# Substitutions in a nanobody against a DUF6915 domain-containing protein

The target, a DUF6915 domain-containing protein: MAHPYHHAERSVRLFGGEVDDYLAIHDWFDESKAHLADFRHRALRHHTEGIFLCEALFGKTLTNSDGKTIPVRFVGEQHVKDDLGWIPTVKDWLQHLQPQPWMGRTPFKPHQEQTADRASVAN

The starting nanobody, numbered sequentially along its chain: QVQLVESGGGLVQAGGSLRLSCAASGFTGDIFNSGWYRQAPGKQRELVAAIDRGGETSYADFVEGRFTISRGNAKNTVYLQMNSLSVEDTAVYYCATAIFLSSDNIRFYWGQGTQVTVSS

Every structure and binding outcome here comes from computation rather than experiment.

## 1. Phe32Pro

Does Phe32Pro, in the binder's CDR1 loop, affect binding? It seems to: predicted binding weakens. Neither this variant nor the start can be placed reliably on the target, so no contacts explain the difference. The start remains the running best.

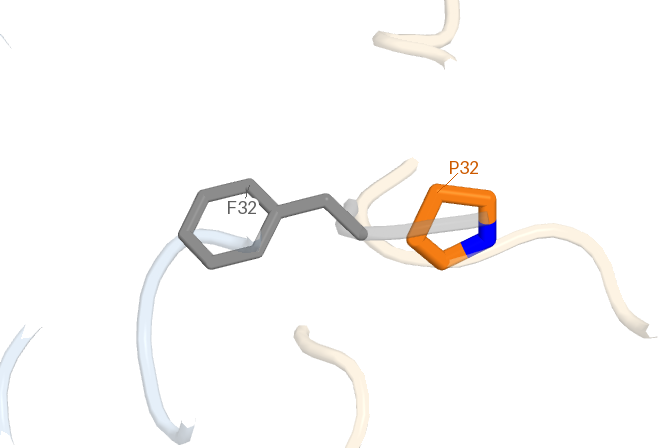
Phe32Pro, with the old binder laid onto the new pose, shows the old side chain in gray and the new in orange, while target residues, blue in other close-ups, are too distant to draw. Throughout, dashed lines are the polar contacts of just the one model drawn; the description keeps to bonds found in a majority of the models.

## 2. Arg107Leu+Phe108Ser

Would Arg107Leu+Phe108Ser, both in CDR3, make binding worse or better? Worse, by prediction. The binder's placement is still uncertain, so contacts offer no explanation, and the pair is dropped.

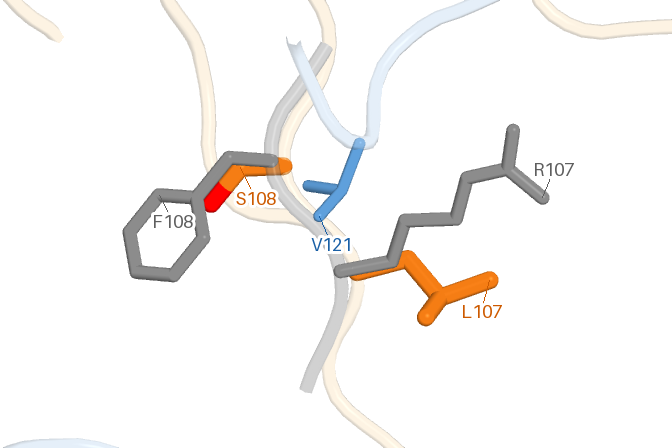
Arg107Leu+Phe108Ser with target Val121, the old binder laid onto the new pose.

## 3. Asn33Arg

Does Asn33Arg, in CDR1, weaken or strengthen the association? It greatly strengthens the predicted association, and the variant becomes the running best.

The binder now settles into a defined position, where Arg33 forms a salt bridge with target Glu31 and rests against target Phe58. Arginine probably suits this spot because it offers both a positive tip for the acid and a long stem for the ring, which asparagine lacks.

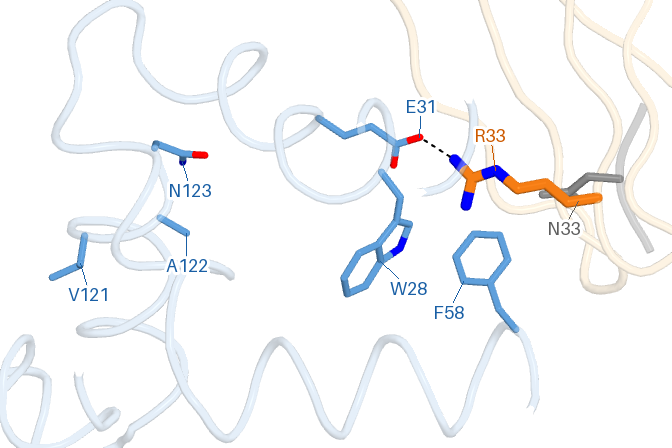
Asn33Arg among target residues including Trp28, Glu31 and Phe58.

## 4. Phe32Pro+Phe100Asn

Is binding gained or reduced with Phe32Pro+Phe100Asn, in CDR1 and CDR3? Gained, in the prediction, and both substitutions are carried forward.

Beforehand, binder Phe32 lies against target Leu57 and Phe58, and binder Phe100 also meets that Phe58. Afterward, Pro32 only grazes the two, Asn100 has no lasting contact, and binder Phe108 reaches target Asp21. These contacts do not readily explain the gain. Phe32Pro alone does worse in the starting design, but that design lacks Arg33, so neither substitution can take the credit here.

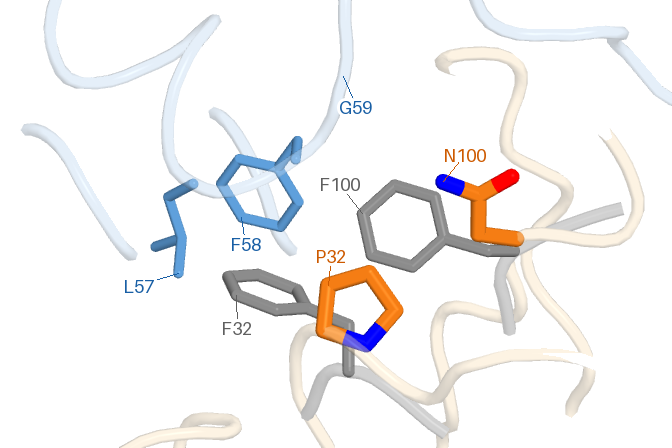
Phe32Pro+Phe100Asn beside target Leu57, Phe58 and Gly59.

## 5. Arg53Leu+Ile106Tyr

What is the expected affinity change for Arg53Leu+Ile106Tyr? A large decrease, so the running best stands.

In CDR2, Leu53 gives up the arginine's faint contact with target Ala56 and Leu57. In CDR3, Tyr106 keeps the isoleucine's contacts with target Phe58 and Leu62 and its backbone hydrogen bonds to target Thr61 and Thr63. Elsewhere, binder Arg33 gains target Trp28, while binder Phe108 loses target Asp21. Tyrosine may be too bulky for this hydrophobic spot, though the trial cannot separate the two substitutions.

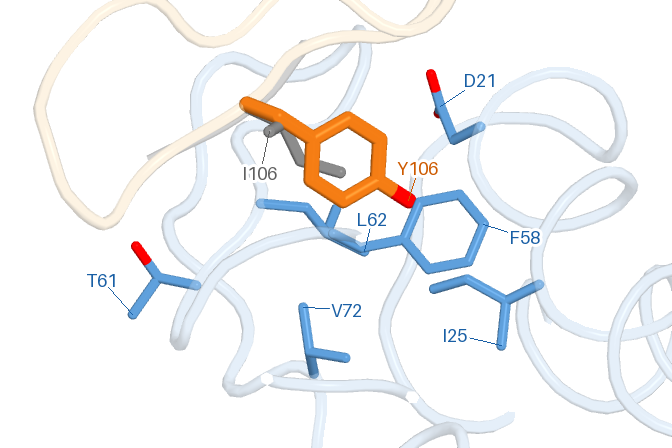
Ile106Tyr among target Asp21, Ile25, Phe58, Thr61, Leu62 and Val72.

## 6. Arg33Leu+Asp52Phe

Weaker or stronger: the binder with Arg33Leu+Asp52Phe? Far weaker, as modelled, and neither substitution is kept.

In the running best, Arg33 pairs with target Glu31 and touches target Phe58, while Asp52 in CDR2 brushes target Leu57. The variant has no dependable placement at all. Losing the salt bridge is a plausible cause, but the new ring at position 52 may contribute.

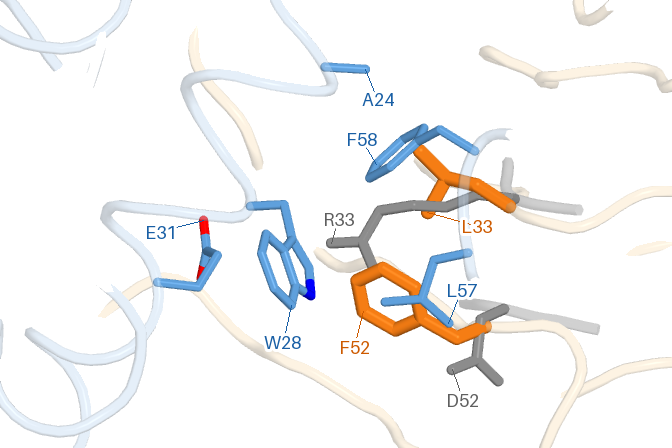
Arg33Leu+Asp52Phe with target Ala24, Trp28, Glu31, Leu57 and Phe58.

## 7. Asn105Pro

Does Asn105Pro, in CDR3, change how well the binder holds the target? It seems to: computed binding weakens sharply, and Asn105 stays.

The asparagine hydrogen-bonds to target Thr61 and Thr63, whereas proline merely leans on target Thr61 and Leu62. Next door, binder Asp104 loses its packing against target Lys60 and its backbone hydrogen bonds with target Lys60 and Thr61. Proline has no polar side chain and restricts the backbone, so it likely spoils the loop's pairing with this target strand.

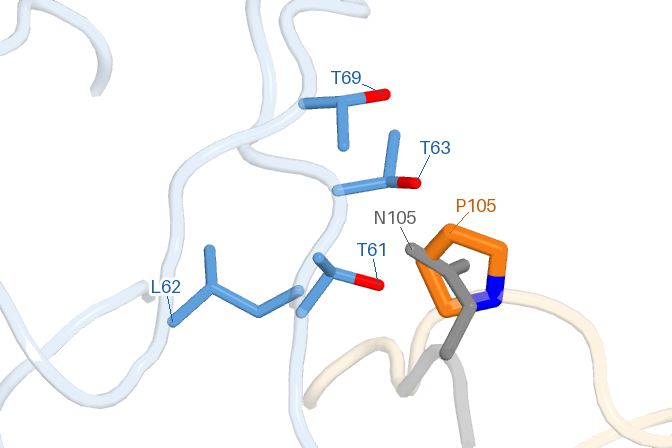
Asn105Pro beside target Thr61, Leu62, Thr63 and Thr69.

## 8. Ala98Tyr

Hypothetically, would Ala98Tyr, in CDR3, make this a worse binder or a better one? Much worse, by prediction, so it is set aside.

Ala98 scarcely reaches target Phe58. Tyr98 hydrogen-bonds to the backbone of target Asp21 and presses against target Ala24, Ile25, Phe58 and Leu62, and binder Pro32, Arg33 and Asp104 gain contacts too. However, binder Phe108 loses target Ala24, Ile25 and Phe58. The tyrosine appears to displace a ring that already fills this patch, so added contacts need not mean a better fit.

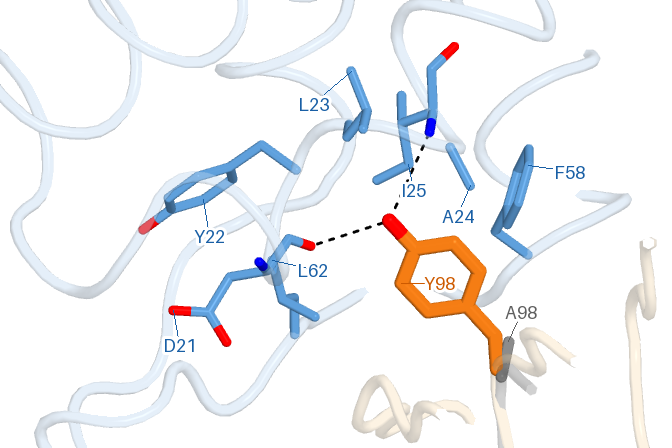
Ala98Tyr among target residues including Asp21, Ala24, Ile25, Phe58 and Leu62.

## 9. Ser58Arg+Arg107Leu

Does Ser58Arg+Arg107Leu weaken or strengthen the association? It weakens the modelled association greatly, leaving the running best unchanged.

Binder Ser58, in CDR2, hydrogen-bonds to target Glu31. Arg58 makes a salt bridge there instead, but also brings its positive charge close to the target's Arg45. In CDR3, Leu107 touches target Thr63 just as Arg107 does. Repulsion may outweigh the new salt bridge, although a cost from Leu107 cannot be excluded.

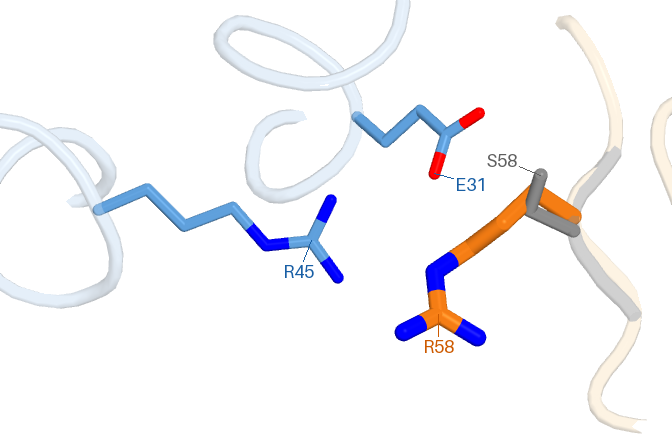
Ser58Arg with target Glu31 and Arg45.

## 10. Ile106Val

Is binding gained or reduced with Ile106Val? Predicted binding is gained, and Val106 joins the running best.

Valine, one carbon smaller, preserves the contacts with target Phe58 and Leu62 and the backbone pairing with target Thr61 and Thr63. The gains come elsewhere: binder Pro32 settles against target Leu57, binder Ala98 meets target Phe58, and binder Asn100 hydrogen-bonds to that residue's backbone. The smaller branched side chain probably lets the loops sit closer.

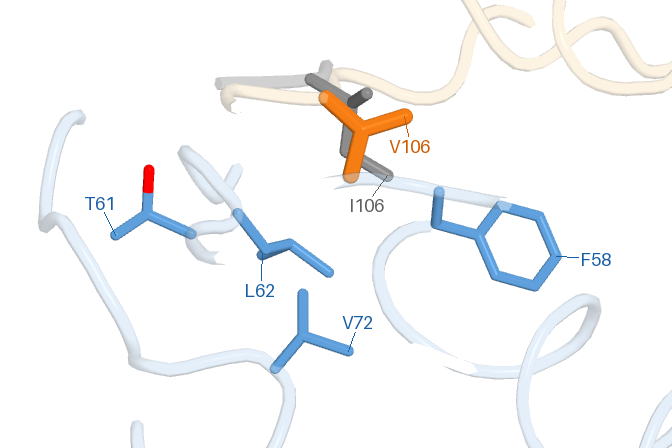
Ile106Val beside target Phe58, Thr61, Leu62 and Val72.

## 11. Asn105Glu+Phe108Gly

What affinity change is expected for Asn105Glu+Phe108Gly? A steep decrease, and the pair is discarded.

In the running best, Asn105 hydrogen-bonds to target Thr61 and Thr63, and Phe108 covers target Ala24, Ile25, Phe58 and Leu62. The variant can no longer be positioned with confidence. Glycine removes the hydrophobic ring, and glutamate replaces a neutral amide with a longer, charged group, so either or both could be responsible.

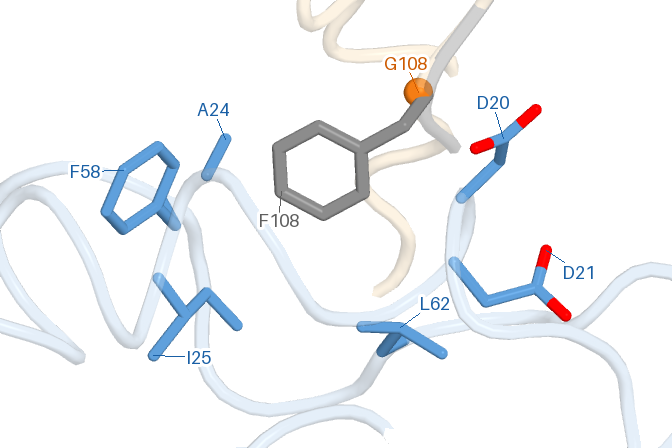
Phe108Gly, with the variant laid onto the earlier design's pose, among target Asp20, Asp21, Ala24, Ile25, Phe58 and Leu62.

## 12. Pro32Tyr

Weaker or stronger: the binder with Pro32Tyr? Weaker, as computed, so Pro32 stays.

Proline sits against target Leu57 and Phe58, while tyrosine shifts to target Phe58 and Gly59. Binder Asp104 also picks up Gly59, but binder Arg53 and Asn100 lose their hydrogen bonds to the target backbone, and binder Ala98 parts from target Phe58. The large ring may hold the neighboring loops away from the end of this target helix.

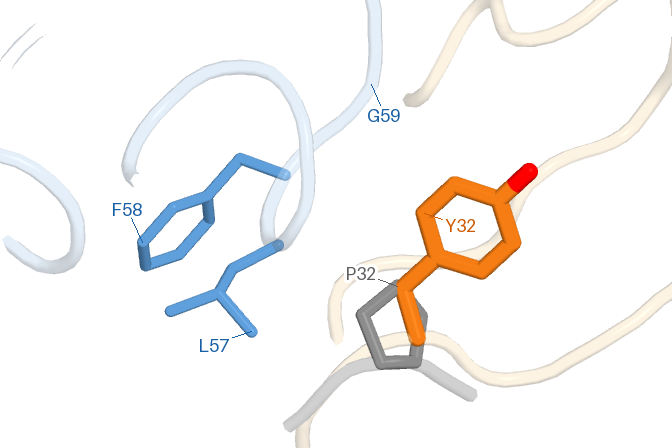
Pro32Tyr beside target Leu57, Phe58 and Gly59.

## 13. Ala98Gly

Does Ala98Gly affect binding? It doesn't appear to: the prediction is about the same, and the running best keeps Ala98.

The alanine methyl group touches target Phe58, while glycine makes no persistent contact. That touch seems to be worth little. Taken with the tyrosine result, this suggests that position 98 mainly needs to stay small.

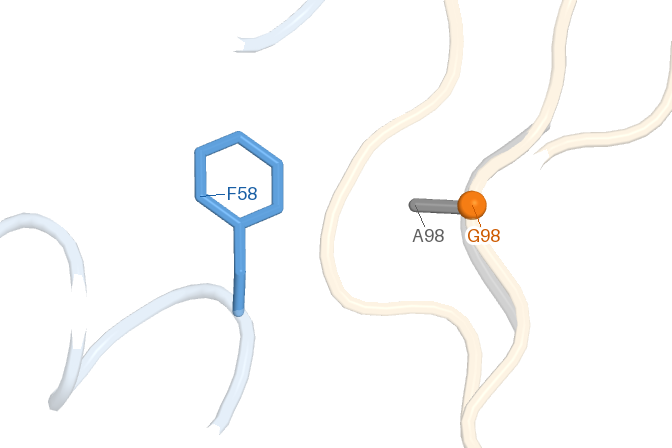
Ala98Gly next to target Phe58.

## 14. Arg53Ile

Would Arg53Ile, in CDR2, make binding worse or better? Neither, by prediction, so Arg53 is retained.

Isoleucine loses the arginine's hydrogen bond to the backbone of target Leu57 and finds no stable partner, while binder Asp104 gains a hydrogen bond to the backbone of target Lys60. Position 53 thus looks tolerant. This hints that Tyr106 is the larger problem in trial 5, although both the replacement at 53 and the surrounding design differ.

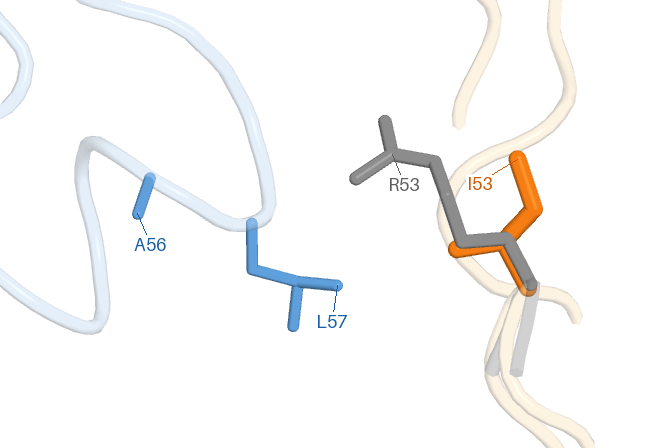
Arg53Ile near target Ala56 and Leu57.

## 15. Arg33Ile

Does Arg33Ile weaken or strengthen the association? It weakens the predicted association, and Arg33 stays.

Arginine lies against target Trp28 and Phe58 and pairs with target Glu31. Isoleucine keeps only Phe58, and binder Phe108 also loses target Leu62. With position 33 changed alone, the result suggests that a hydrophobic side chain cannot make up for arginine's reach and charge.

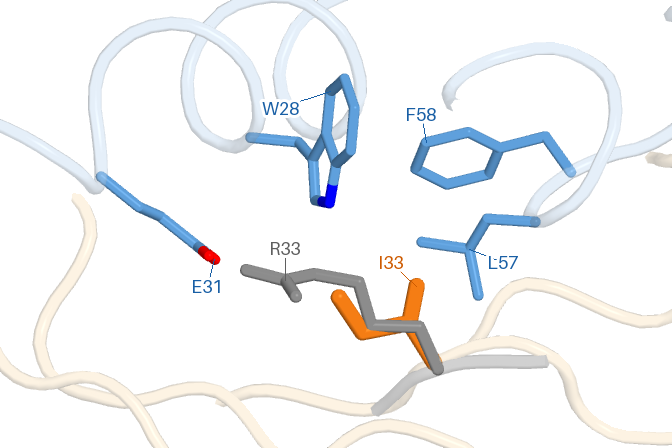
Arg33Ile with target Trp28, Glu31, Leu57 and Phe58.

## What this target wants from a binder

The overall best is the design from trial 10, carrying Phe32Pro+Asn33Arg+Phe100Asn+Ile106Val. It is predicted to bind far better than the start, with a confidently modelled interface.

Its sequence: QVQLVESGGGLVQAGGSLRLSCAASGFTGDIPRSGWYRQAPGKQRELVAAIDRGGETSYADFVEGRFTISRGNAKNTVYLQMNSLSVEDTAVYYCATAINLSSDNVRFYWGQGTQVTVSS

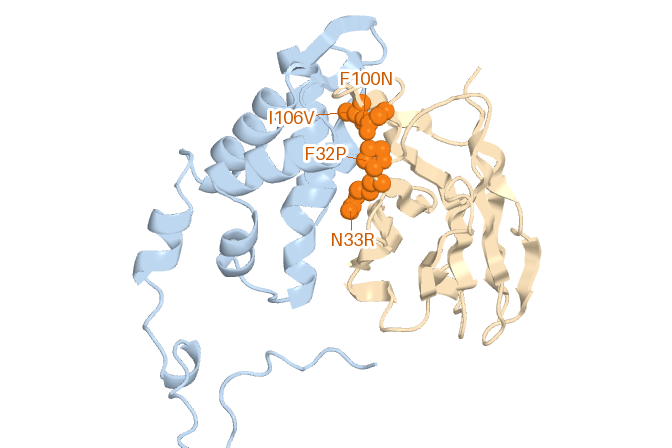
The whole final complex, with the target pale blue, the binder pale orange and the side chains that differ from the start as orange spheres.

The predictions favor a binder that surrounds target Phe58 without crowding it. The clearest preference is for arginine at binder position 33, reaching target Glu31 alongside Trp28 and Phe58. Binder Phe108 covers the hydrophobic patch of target Ala24, Ile25, Phe58 and Leu62. Nearby, compact side chains are favored: valine at 106, alanine or glycine at 98 and, in this design, proline over tyrosine at 32.

They also favor binder residues 104 to 106 pairing with the target backbone from Lys60 to Thr63, with Asn105 hydrogen-bonding to the two threonines. Binder Ser58 offers a small polar partner to target Glu31, while position 53 appears more forgiving. The framework contributes modelled contacts that no trial tests, including Tyr37 with target Asp27, and binder Arg45 and Trp110 with target Asp20.

The predictions argue against proline at 105, bulk at 98 and a purely hydrophobic residue at 33. Less certainly, because the evidence comes from paired substitutions, they also disfavor a large ring at 106, removing the ring at 108, and placing a positive charge near the target's Arg45.